User: The target is a DUF1344 domain-containing protein from Hyphomicrobiales.

Target sequence: MRKFAYISFFIASLFPVFAHADDAEGTITAIDQNTDTIFLDNGISYKLPGEFDYSVLNMGMKVIVFYDAQGDNRYITDIEPQDS

Starting minibinder: SPSSPAARIFLAMYRQGGAEGIIERIYRMKRRIAEAPPEKLKRRLRAFLRFSRGFRELLASGEAGEDLRLVEDEFERVEREILEIAERRLAAQ

Model: All structures and binding outcomes here are computed predictions, not measurements.

User: How does the binder mutant R25H+R28Q fare?

Model: It is predicted to be severely damaging. In the parent, both helix 2 arginines form salt bridges with target Asp78, and Arg25 also pairs with target Glu80. The mutant cannot be placed reliably, probably because it loses positive charge facing these acids.

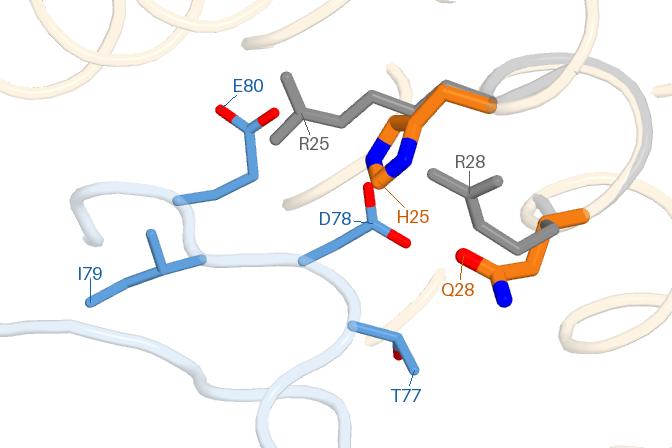
R25H+R28Q overlaid on the parent's pose near target Asp78 and Glu80, with old side chains gray, new ones orange and target residues blue. The close-ups each come from a single predicted structure, whose polar contacts are dashed; the text goes by what most predictions agree on, which may be fewer bonds.

User: What about M29R+R32W, also in helix 2?

Model: The pair is predicted to be tolerated, with no real gain, so the parent stays. Arg29 adds salt bridges to target Asp78 and Glu80, where methionine offers only packing. Trp32 still lies against target Phe66 but loses arginine's bonds to target Thr77 and Asp78. Gains and losses may cancel.

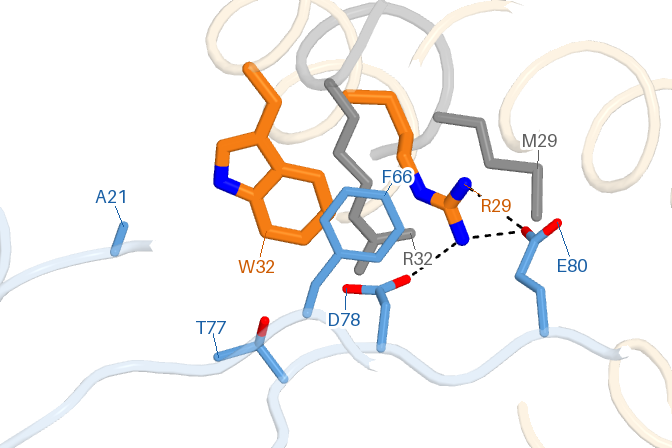
M29R+R32W beside target Phe66, Thr77, Asp78 and Glu80.

User: And I9M+A47L?

Model: This mutant ranks worse. Met9 in helix 1 keeps isoleucine's contacts with target Val56 and Pro81 and adds Glu80, which position 47 in helix 3 stops touching. Binder Arg43 and Arg44 also lose contacts, so the larger leucine may nudge helix 3, though neither edit is isolated.

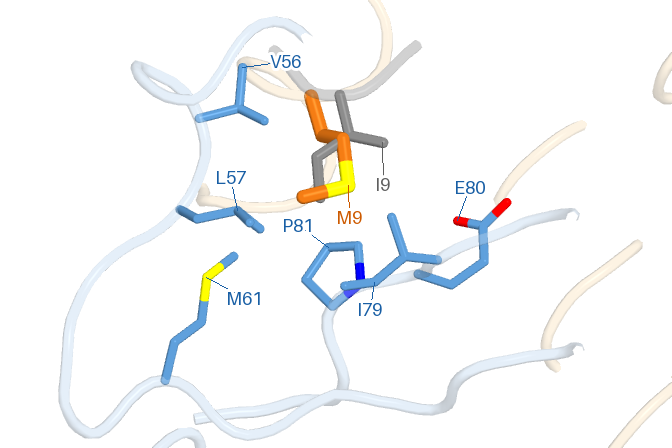
I9M among target Val56, Glu80 and Pro81.

User: What does P5E+R28N do?

Model: It is predicted to destabilize the complex greatly, leaving no dependable pose. The parent's Pro5, in helix 1, rests on target Pro81, while its Arg28 pairs with target Asp78. Adding an acid and removing a base plausibly suits this acidic surface poorly.

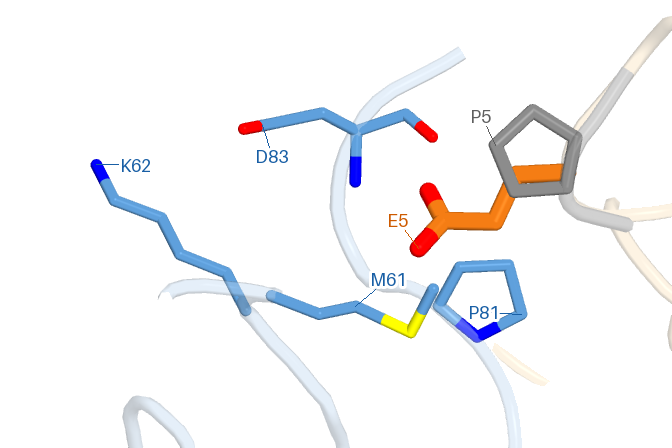
P5E overlaid on the parent's pose near target Met61, Pro81 and Asp83.

User: How about R50L?

Model: By the model, it is less likely to bind. Arg50 in helix 3 lies against target Pro81 and Gln82 and hydrogen-bonds to their backbone. Leucine only touches target Gln82, and its inability to make those bonds may explain the drop.

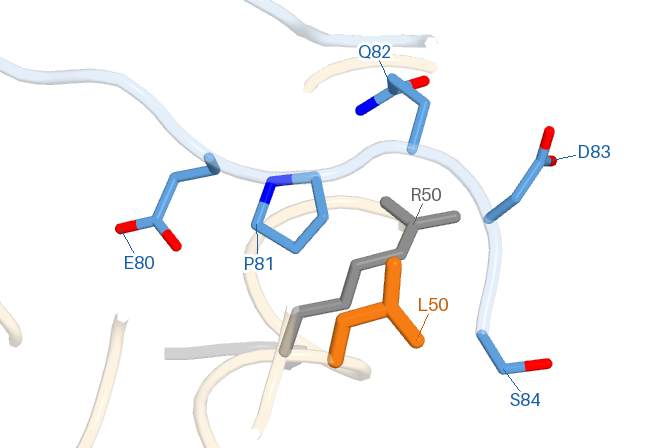
R50L beside target Glu80, Pro81 and Gln82.

User: What happens with L58A?

Model: It is predicted to be advantageous and becomes the parent. Neither side chain at this helix 3 position steadily touches the target, so any effect is presumably indirect. Elsewhere, binder Ala12 now meets target Val56 and binder Arg15 pairs with target Asp53, while binder Arg25 loses a hydrogen bond to the target's Ile79 backbone.

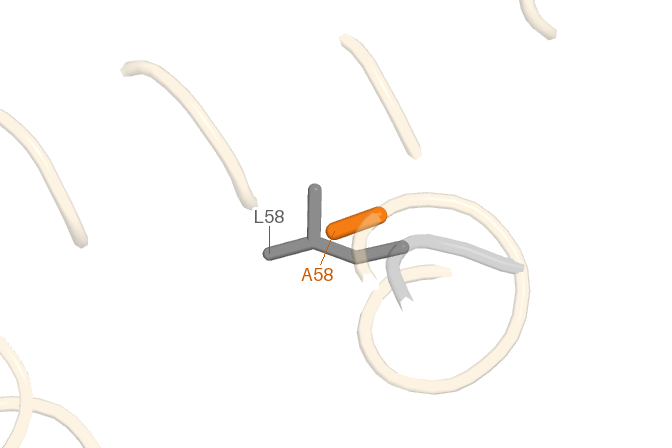
L58A, with no target residue near enough to draw.

User: And R28Y+R44K?

Model: It ranks far worse and has no convincing placement. The parent's Arg28 bonds to target Thr77 and Asp78, and its Arg44, in helix 3, bridges target Asp22 and Asp23. Tyrosine drops a charge, while lysine keeps one but lacks arginine's broad hydrogen-bonding head. Either could matter.

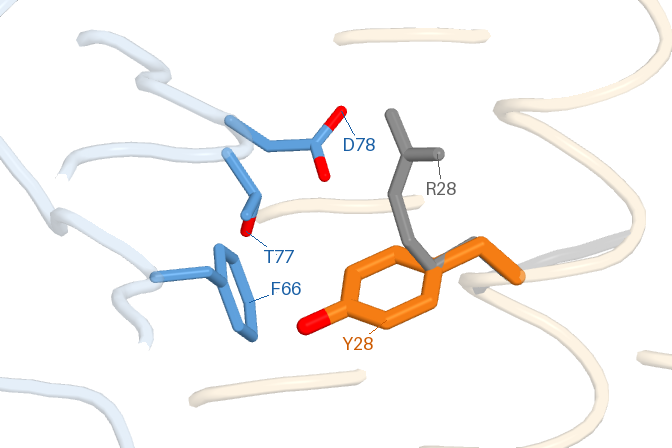
R28Y overlaid on the parent's pose near target Phe66, Thr77 and Asp78.

User: What about K40R+R53Y in helix 3?

Model: The ranking is about level, and the parent is kept. Arg40 extends lysine's salt bridge with target Asp22 to Asp23 as well, without evident benefit. Binder Arg53 only grazes target Asp83 and tyrosine finds no lasting partner, so little seems at stake there.

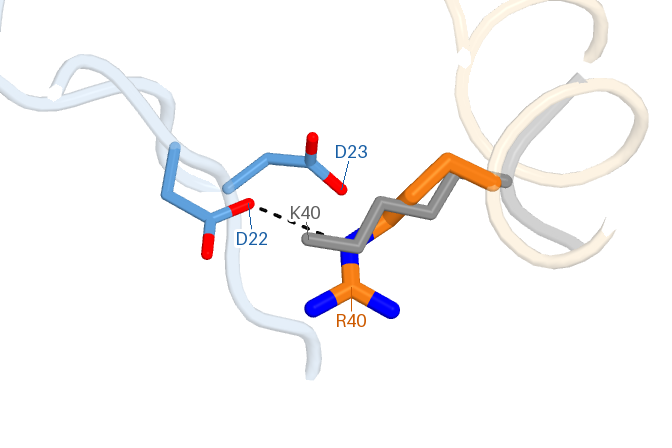
K40R beside target Asp22 and Asp23.

User: How does R25V do?

Model: It is predicted to be highly damaging. Binder Arg25 pairs with target Asp78 and hydrogen-bonds to the target's Thr77 backbone. Valine makes no steady contact, and the binder adopts a different pose. This single edit suggests that the long, charged side chain helps anchor helix 2.

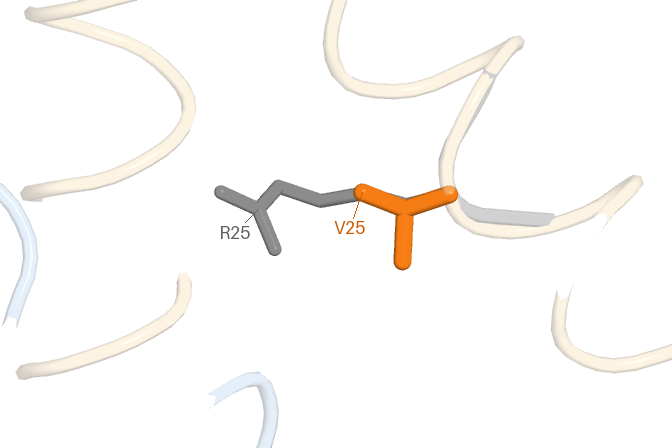
R25V, with the parent overlaid on the mutant's pose and no target residue near enough to draw.

User: And M29F+R50L?

Model: This mutant ranks better, and both edits are carried forward. Position 29 trades packing against target Glu80 for Phe66, plausibly a favorable aromatic pairing, while position 50 shifts from target Pro81 to Glu80. R50L alone ranks worse in the starting design, but this parent's Arg50 already lacks its hydrogen bonds to the target backbone, so replacing it may cost less. Neither edit can take sole credit.

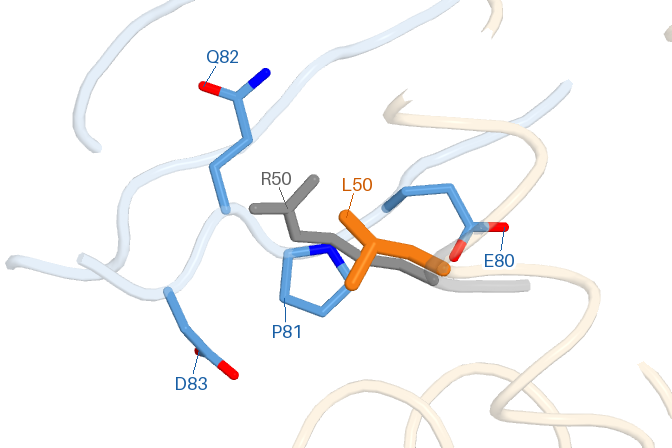
R50L near target Glu80, Pro81 and Gln82.

User: What does A12P+K40I do?

Model: The model finds it much less likely to bind and settles on no clear pose. Binder Ala12 sits against target Phe52 and Val56, and proline could distort helix 1 there. Isoleucine also cannot replace binder Lys40's salt bridge to target Asp22.

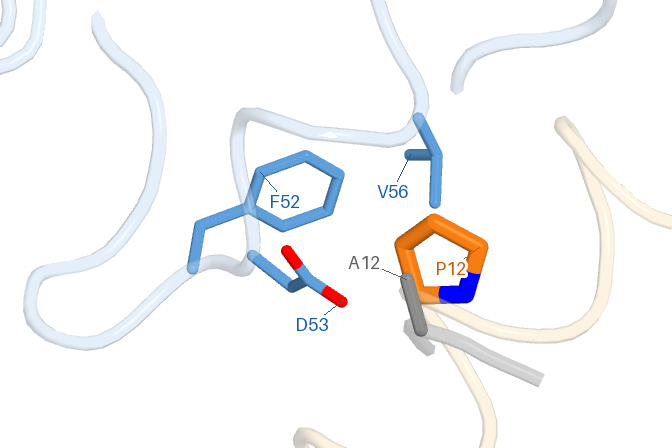
A12P overlaid on the parent's pose near target Phe52, Asp53 and Val56.

User: How about A6G+R25M?

Model: Strong destabilization is predicted, with no reliable bound structure. Binder Ala6 merely brushes target Pro81, though glycine may loosen helix 1. Methionine is long but cannot reproduce binder Arg25's salt bridges to target Asp78 and Glu80, which fits a need for charge there.

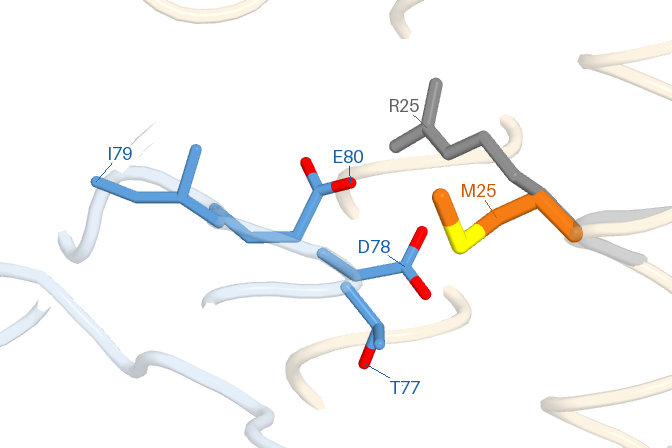
R25M overlaid on the parent's pose near target Asp78 and Glu80.

User: And R8L?

Model: It is predicted to be neutral and is not kept. Both arginine and leucine lean on target Val56 from helix 1, suggesting that this contact relies on the side chain's hydrocarbon portion more than its charge.

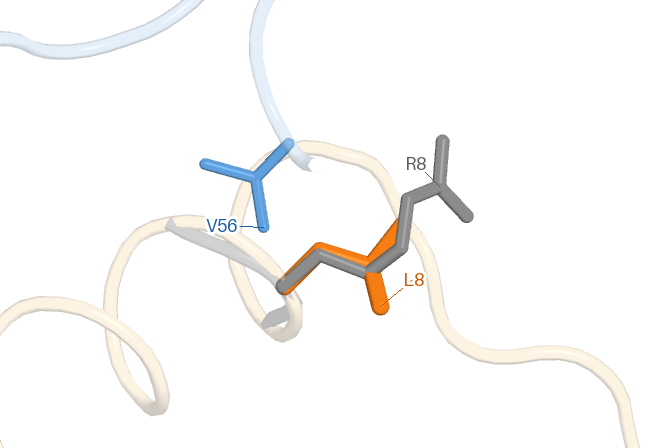
R8L beside target Val56.

User: What happens with I9W+A47R?

Model: It ranks far below the parent, and its placement is uncertain. Binder Ile9 nestles among target Val56, Leu57, Ile79 and Pro81, while binder Ala47 fits against target Ile64, Phe66 and Glu80. Much larger side chains could crowd either of these mostly nonpolar sites.

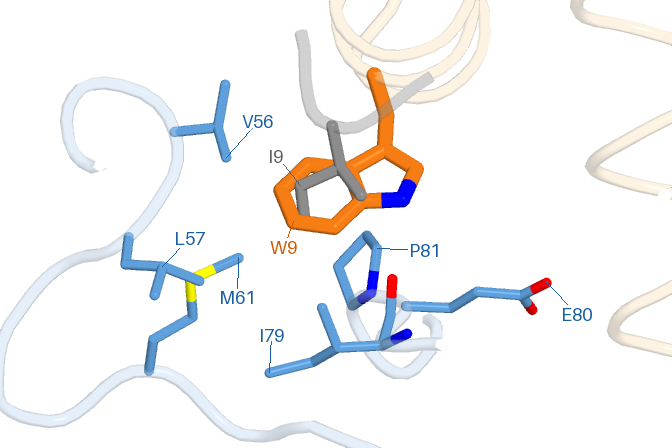
I9W among target Val56, Leu57, Ile79 and Pro81.

User: What about P5I+F51I?

Model: The pair is predicted to be very damaging. Ile5 keeps proline's contact with target Pro81, and Ile51 in helix 3 rests on target Glu80, which phenylalanine hardly reaches. However, binder Ile9 loses target Leu57 and Ile79, and binder Ala12 loses target Phe52. Poorer seating of helix 1 may outweigh the contacts gained.

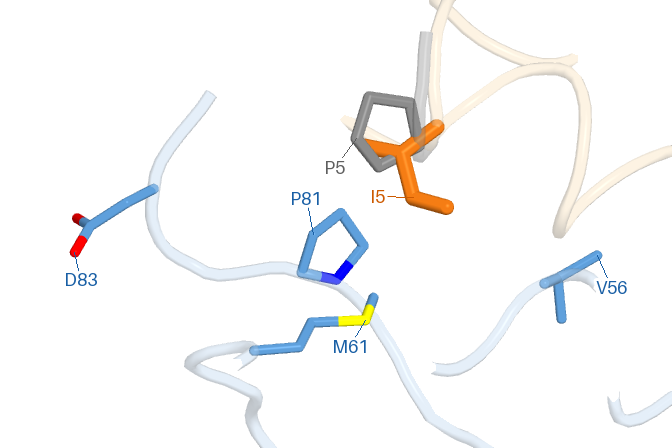
P5I near target Val56, Met61 and Pro81.

User: And M13K+A47R?

Model: Binding is far less likely by the model, and no trustworthy pose emerges. Met13 in helix 1 touches target Phe52, Asp78 and Ile79, and binder Ala47 faces target Ile64 and Phe66. Both edits may bury charge against nonpolar groups, which is costly even on an acidic target.

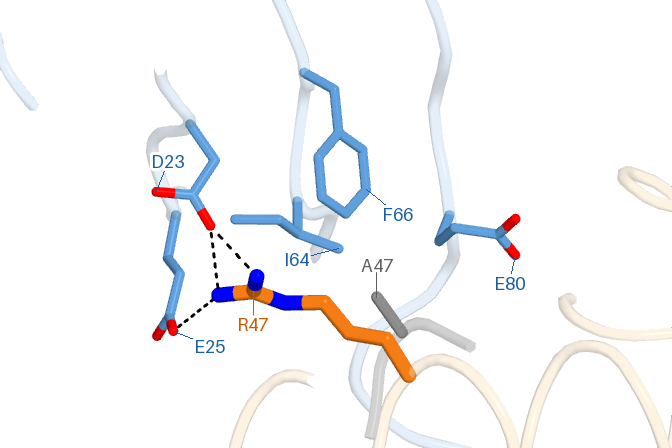
A47R near target Ile64, Phe66 and Glu80.

User: How does Q16L+L45Y fare?

Model: It is predicted to stabilize the complex and becomes the parent. In helix 1, Gln16 touches target Pro49 and hydrogen-bonds to the backbone of target Gly50 and Phe52. Leucine instead packs against target Pro49, Glu51 and Phe52, perhaps extending the nonpolar interface. Position 45 in helix 3 has no steady target contact before or after, but tyrosine could contribute indirectly.

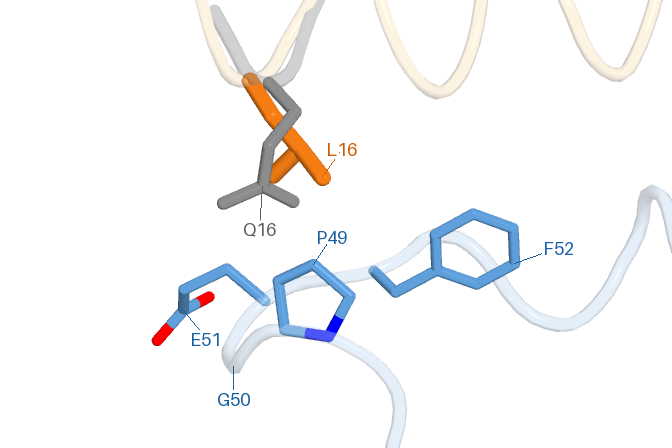
Q16L beside target Pro49, Gly50, Glu51 and Phe52.

User: Which design ranks best overall?

Model: The one carrying Q16L+M29F+L45Y+R50L+L58A, which ranks far better than the start and has a confidently predicted interface.

Its sequence: SPSSPAARIFLAMYRLGGAEGIIERIYRFKRRIAEAPPEKLKRRYRAFLLFSRGFREALASGEAGEDLRLVEDEFERVEREILEIAERRLAAQ

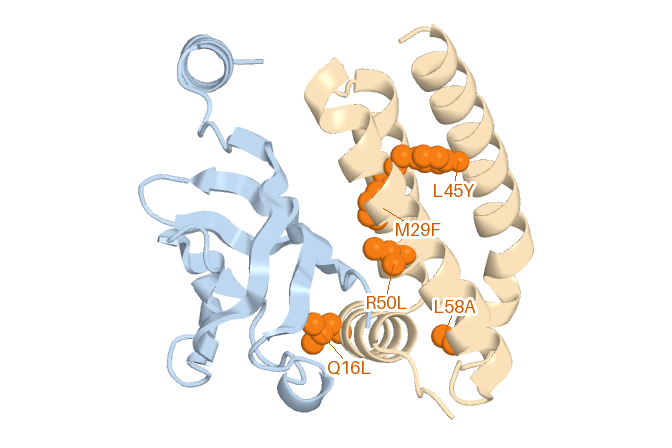
The whole final complex, with the target pale blue, the binder pale orange and side chains that differ from the start as orange spheres.

User: What does this target want from a binder?

Model: The predictions favor positive charges aimed at the target's acids, alongside closely fitted nonpolar packing. On binder helix 2, Arg25, Arg28 and Arg32 converge on target Asp78, with the clearest evidence for Arg25. On helix 3, Lys40, Arg43, Arg44 and Arg46 meet the target's cluster of Asp22, Asp23 and Glu25.

For packing, the favored helix 1 presents Ile9, Ala12, Met13 and Leu16 to the surface around target Phe52 and Val56. Target Phe66 is met by the binder's aromatic Phe29 and small Ala47, and binder Leu50 is favored only in the setting that includes Phe29 and Ala58.

The predictions disfavor mutants that remove the charge at binder positions 25, 28 or 40, enlarge 9 and 47, put lysine at 13, replace Pro5, or introduce proline or glycine into helix 1. Most of these warnings come from paired edits, so the share of each position remains uncertain.